Side-chain swaps in a minibinder against a Fusobacteriota anti-sigma factor antagonist

Target, an anti-sigma factor antagonist from Fusobacteriota: MLEKEIVNNRVIVSIDMDFTIQEARELKREMKIWEAEDIINVVLDMSRVKYIDSSAIGVLVTLLKYTKKQNGSLKLYSVGDDVMRILKLVNLVSFFDITDKLE

Starting binder, 74 residues: SNSGLSDERKEEVRSLLRENNSKVLKLLGSITKEIIEENADKSSDEILDIIDEEFKPVLPIDEPIQEAIRALAN

The site was a mostly helical face of the target, with a hydrophobic patch formed by Ile57, Val61, Leu64, Ile86, Leu89, Val90, Leu92 and Phe95. Lys65 and Lys68 lined one edge, while Tyr51, Asp53, Ser54 and Ser55 formed a polar stretch along another. The binder laid two helices across this face.

Nothing was measured in a lab; both structures and outcomes came from computer predictions. Every swap was in the binder, and each mutant was built on and compared with the best design so far, called the template.

The first mutant combined Phe55Ile and Asp62Met in helix 2 and gave a large predicted gain. Phe55 had rested against the target's Val61, which the smaller isoleucine only grazed. Asp62 had formed a salt bridge with the target's Lys28, whereas methionine just brushed the target's Ser54. Neither new residue's contacts explained the gain, but helix 2 may have settled differently: its Leu59, Glu63 and Arg70 now reached the target's Gly58, Ile21 and Thr20, respectively. This mutant became the template.

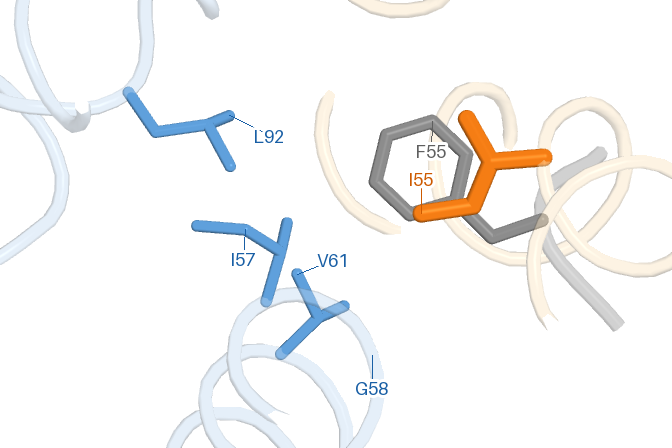
Phe55Ile near target Ile57, Gly58, Val61 and Leu92, with the old side chain gray, the new one orange and target residues blue. The close-ups each come from a single predicted structure, whose polar contacts are dashed; the text goes by what most predictions agree on, which may be fewer bonds.

Asp52Glu with Arg70Gln, both in helix 2, left predicted binding about the same. Glutamate kept the aspartate's packing against target Val61 and Lys65 and its salt bridge to that lysine, so either acid seemed to fit. Gln70 gave up the arginine's hydrogen bond to target Thr20 and only skimmed target Gln22. The template stayed.

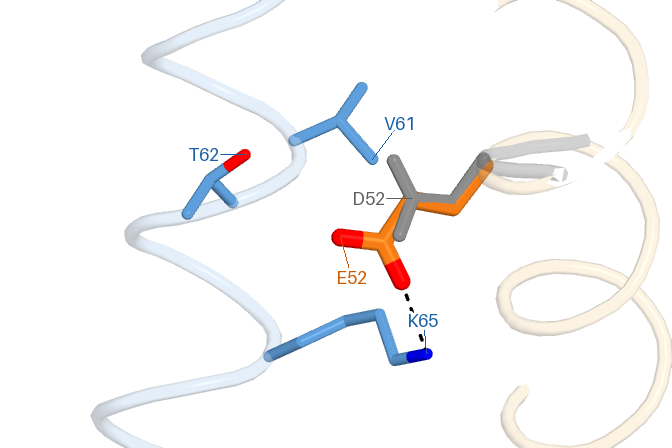
Asp52Glu beside target Val61, Thr62 and Lys65.

Ser22Lys in helix 1 and Ala68Glu in helix 2 together made no real difference to the modelled interface. Neither position had a lasting contact with the target before or after, so the new charges probably just faced solvent. Neither swap was kept.

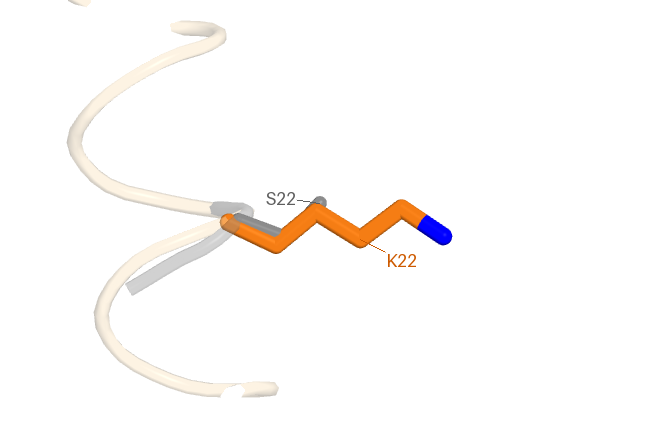
Ser22Lys, with no target residue near enough to draw.

Pairing Ser22Lys with Glu67Asp in helix 2 was also predicted to be neutral. Position 22 again found no partner. Glu67 had made a salt bridge with the target's Arg25, and the aspartate, one carbon shorter, hardly reached it. That ion pair appeared dispensable here, perhaps because water competes well for exposed charges. The template was unchanged.

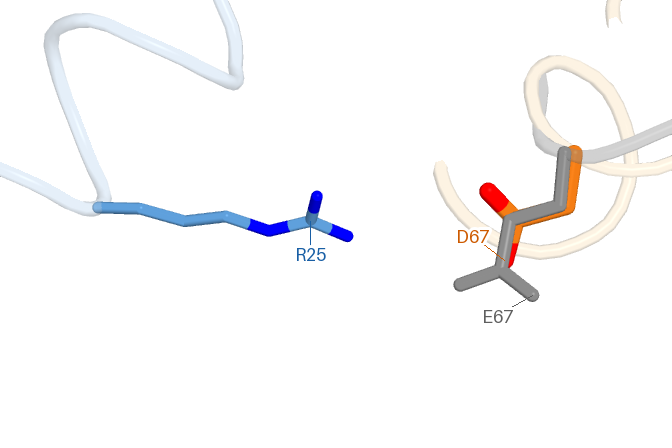
Glu67Asp and target Arg25, with the old binder laid onto the new pose.

With Leu28Val alone, in helix 1, predicted binding held steady. Leucine had lain against target Ser54 and Ile57; the shorter valine leaned on target Val90 instead, while the binder's Leu25 picked up Ser54. One set of contacts apparently replaced another of similar value, and the template kept its leucine.

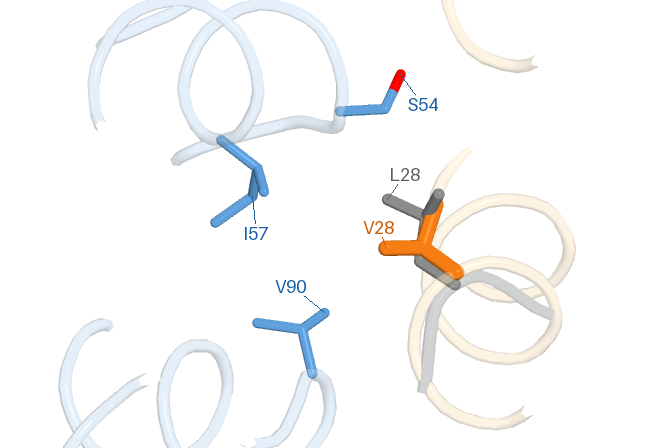
Leu28Val among target Ser54, Ile57 and Val90.

Lys26Leu in helix 1, combined with Asp52Glu, brought neither a predicted gain nor a loss. Lysine had already packed against the target's Leu89, presumably through the hydrocarbon part of its side chain, and leucine made the same contact. Glu52 once more preserved the salt bridge to target Lys65. Neither swap was carried forward.

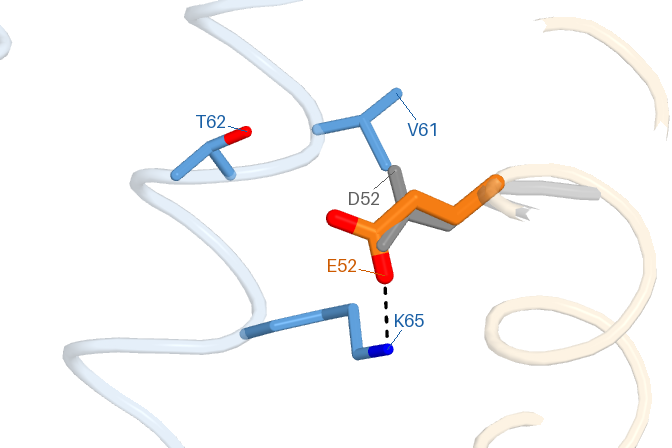
Asp52Glu next to target Val61, Thr62 and Lys65.

The modelled interface rated about the same after Leu17Ile in helix 1 and Arg70His in helix 2. Both isomers at position 17 only brushed target Tyr51. Histidine traded the arginine's hydrogen bond to target Thr20 for a hydrogen bond and packing with target Gln22. Like the earlier glutamine, it suggested that position 70 was permissive. The template stayed.

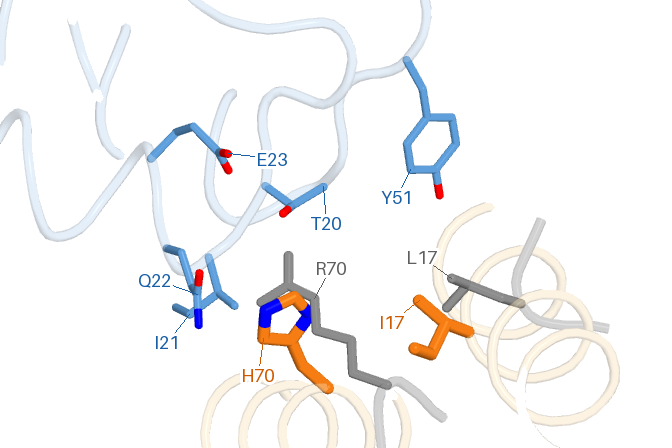
Arg70His and Leu17Ile with target Thr20, Ile21, Gln22, Glu23 and Tyr51.

Asp49Asn, in helix 2, had no clear effect on predicted binding and was not kept. Replacing the acid with its neutral amide removed a salt bridge to the target's Lys65. The binder's Asp52 still paired with that lysine, which may have made a second acid redundant.

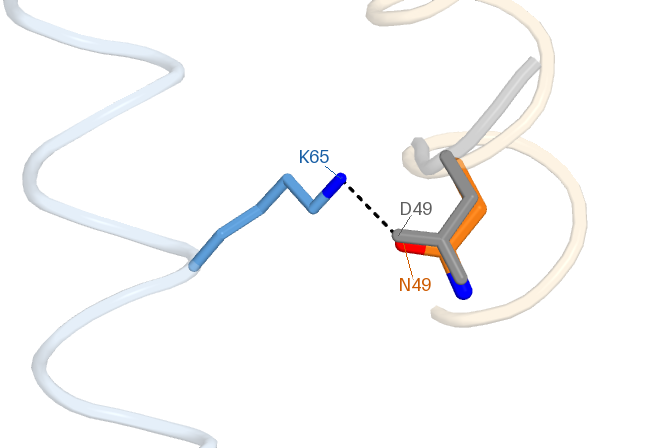
Asp49Asn beside target Lys65.

Leu25Thr in helix 1 together with Leu48Ile in helix 2 was predicted to bind worse. Leu25 had nestled against target Ile86 and Val90, which the smaller, more polar threonine scarcely reached. Leu48 had spanned target Leu64, Lys65, Lys68 and Phe95; isoleucine kept Leu64 and Phe95 and added Val61, but lost both lysines. Poorer packing at either position could have been responsible, and both swaps were dropped.

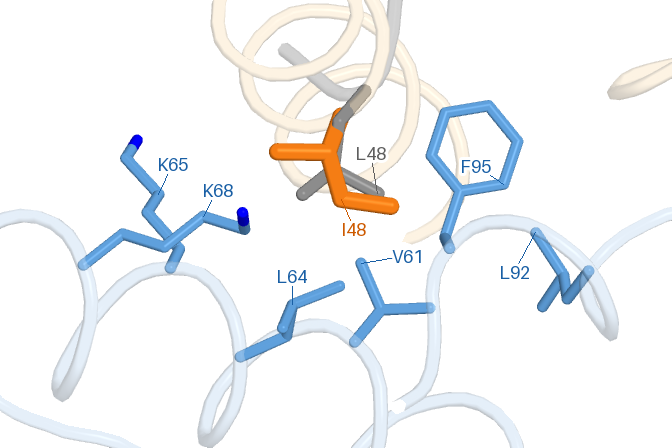
Leu48Ile among target Val61, Leu64, Lys65, Lys68, Leu92 and Phe95.

Leu25Tyr, with Glu63Asp in helix 2, was predicted to destabilize the complex. Tyrosine touched more of the target than leucine had and hydrogen-bonded to the backbone of target Ile52 and Asp53. Asp63 left the glutamate's resting place on target Ile21 and bonded to target Ser54 and Ser55, but came close to the like charge of target Asp53. The binder also lost the packing of Leu28 on target Ser54 and of Leu59 on target Gly58. The template stayed.

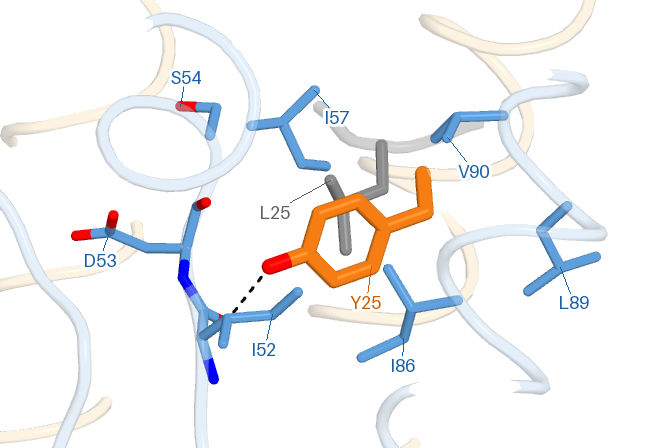
Leu25Tyr with target Ile52, Asp53, Ser54, Ile57, Ile86, Leu89 and Val90.

Leu25Tyr by itself also gave a predicted loss, so it did not need Glu63Asp to do harm. The ring again reached the backbone of target Ile52 and Asp53, while the binder's Asn21 lost its own hydrogen bond to that Ile52 backbone and Leu28 again came off target Ser54. The bulky tyrosine probably gained its contacts at its neighbours' expense. Leucine remained in the template.

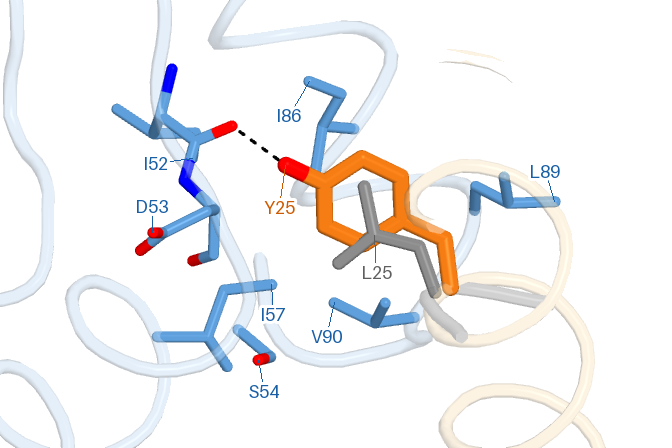
Leu25Tyr as a single swap, near target Ile52, Asp53, Ile57, Ile86 and Val90.

When Gly29Ile in helix 1 was combined with Glu63Asp, the modelled interface deteriorated sharply. Ile29 kept the glycine's backbone hydrogen bond to target Asn91 and added packing on target Leu89 and Val90, but the binder's Leu25 lost both Ile86 and Val90 on the target. Asp63 stayed on target Ile21 and found polar partners in target Lys28 and Ser55. A plausible reading was that a side chain at position 29 propped helix 1 away from the patch, although that swap was never tested alone. Both were discarded.

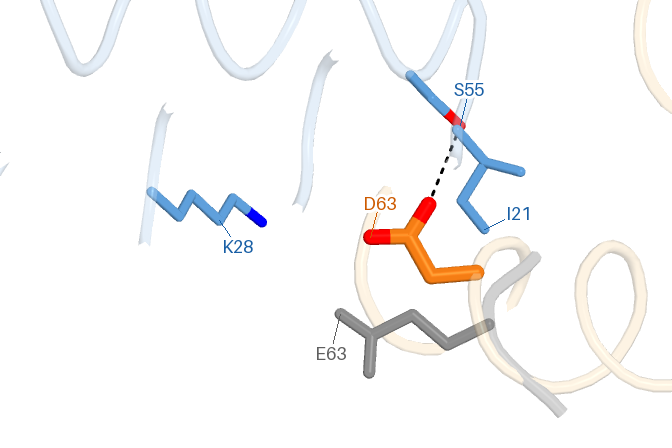
Glu63Asp with target Ile21, Lys28 and Ser55, the old binder laid onto the new pose.

Leu48Ala plus Leu59Lys, both in helix 2, was predicted to diminish binding greatly. Alanine retained only target Phe95, giving up the leucine's contacts with Leu64, Lys65 and Lys68. Lys59 stayed on target Gly58 and hydrogen-bonded to target Thr62, but lost the leucine's packing and backbone hydrogen bond with target Ser54. Removing two large hydrophobic side chains likely left the interface underfilled, though their separate costs were unknown. The template stayed.

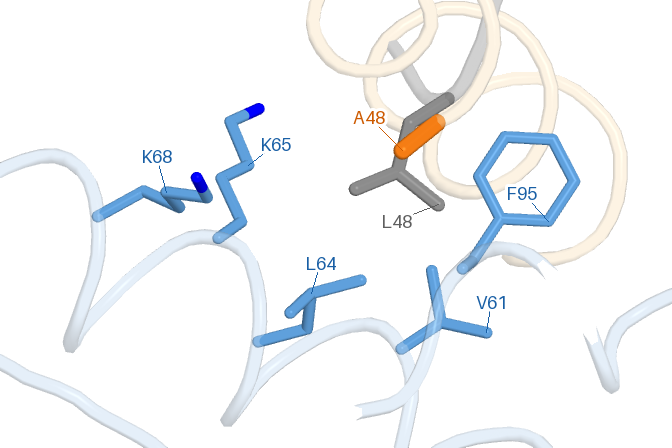
Leu48Ala facing target Val61, Leu64, Lys65, Lys68 and Phe95.

Leu59Ile on its own was predicted to boost binding. Isoleucine made the same contacts as leucine, packing on target Ser54 and Gly58 with a backbone hydrogen bond to Ser54, so these did not explain the gain. Its branching close to the backbone may have seated the binder a little differently, since the binder's Leu17 now packed on target Tyr51 and Met62 on target Asp53. This mutant became the template.

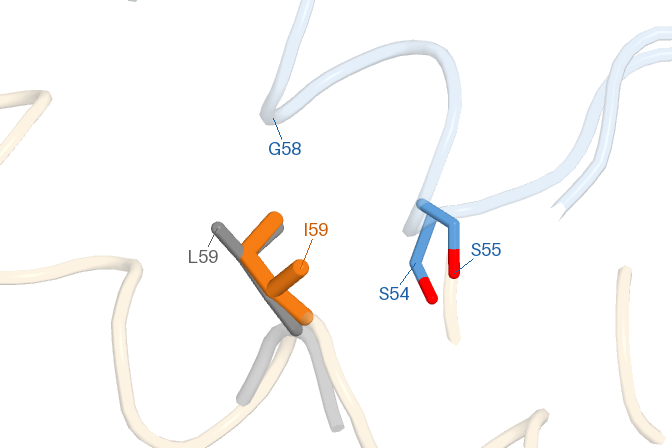
Leu59Ile against target Ser54, Ser55 and Gly58.

Ser44Gln with Ile55Phe, both in helix 2, was predicted to stabilize the complex. Glutamine kept the serine's contact with target Phe95 and was long enough to hydrogen-bond to the backbone of target Ser94. The restored Phe55 packed against target Ile57 and Val61, where isoleucine had only grazed Val61, and the binder's Asp52 and Glu63 gained hydrogen bonds to target Thr62 and Ser55. Either swap could have contributed, and both entered the template. Since position 55 had changed in opposite directions in two improved mutants, its own preference remained unsettled.

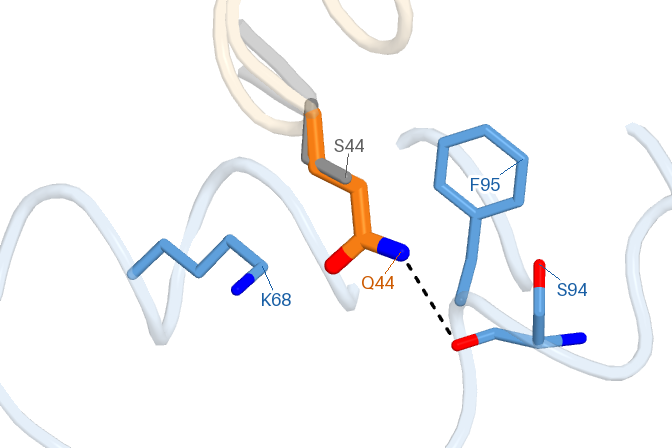
Ser44Gln near target Lys68, Ser94 and Phe95.

Pro64Lys, in helix 2, left the predicted strength of binding essentially unchanged. Neither proline nor lysine held a contact with the target, so the position seemed to lie outside the interface. The swap was not kept.

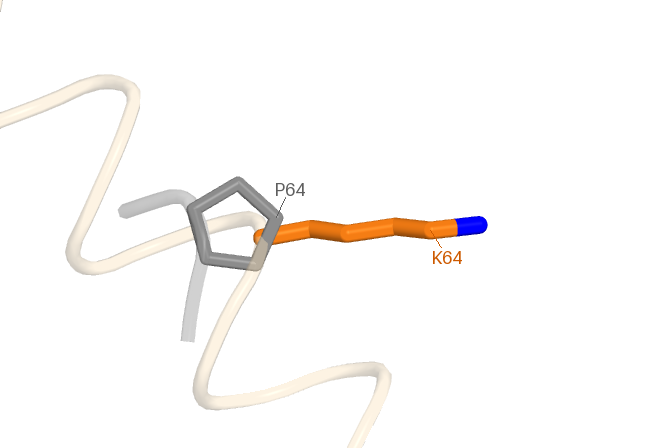
Pro64Lys, with no target residue within drawing range.

The best design overall was the Ser44Gln and Ile55Phe mutant. It differed from the start by Ser44Gln, Leu59Ile and Asp62Met, had a confidently modelled interface, and was predicted to bind far better than the starting design.

Final binder: SNSGLSDERKEEVRSLLRENNSKVLKLLGSITKEIIEENADKSQDEILDIIDEEFKPVIPIMEPIQEAIRALAN

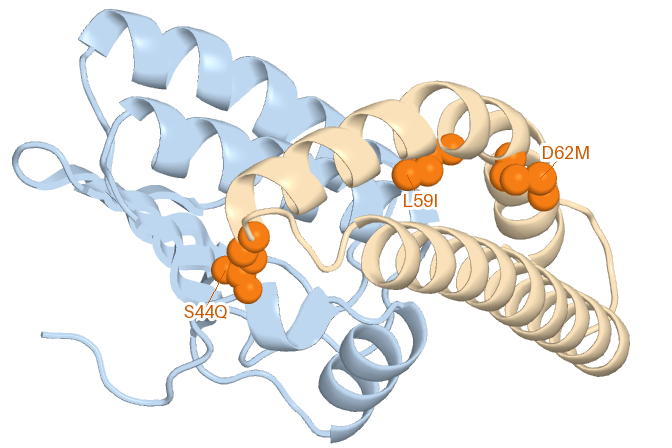
The final complex, with the target pale blue, the binder pale orange and the side chains that differ from the start as orange spheres.

Overall, the predictions favored well-fitted hydrophobic side chains at the centre of this site: binder Leu25 on target Ile86 and Val90, Leu48 across target Leu64, Phe95 and the flanking lysines, and Ile59 at target Ser54 and Gly58. The best design also placed Phe55 over target Ile57 and Val61, and kept Gly29 where helix 1 passed close to target Asn91. Around this core it had an acid at position 52 for target Lys65, a glutamine at 44 reaching the target's Ser94 backbone, and methionine in place of the acid at 62, though the last two were never tested alone.

Peripheral salt bridges from binder positions 49 and 67 appeared optional, and swaps at 17, 22, 26, 64, 68 and 70 changed little. The predictions argued against tyrosine at 25 and, from paired swaps only, against threonine at 25, bulk at 29, a shorter reach at 48 and lysine at 59. They favored side chains that filled the patch without displacing their neighbours over those that merely added contacts.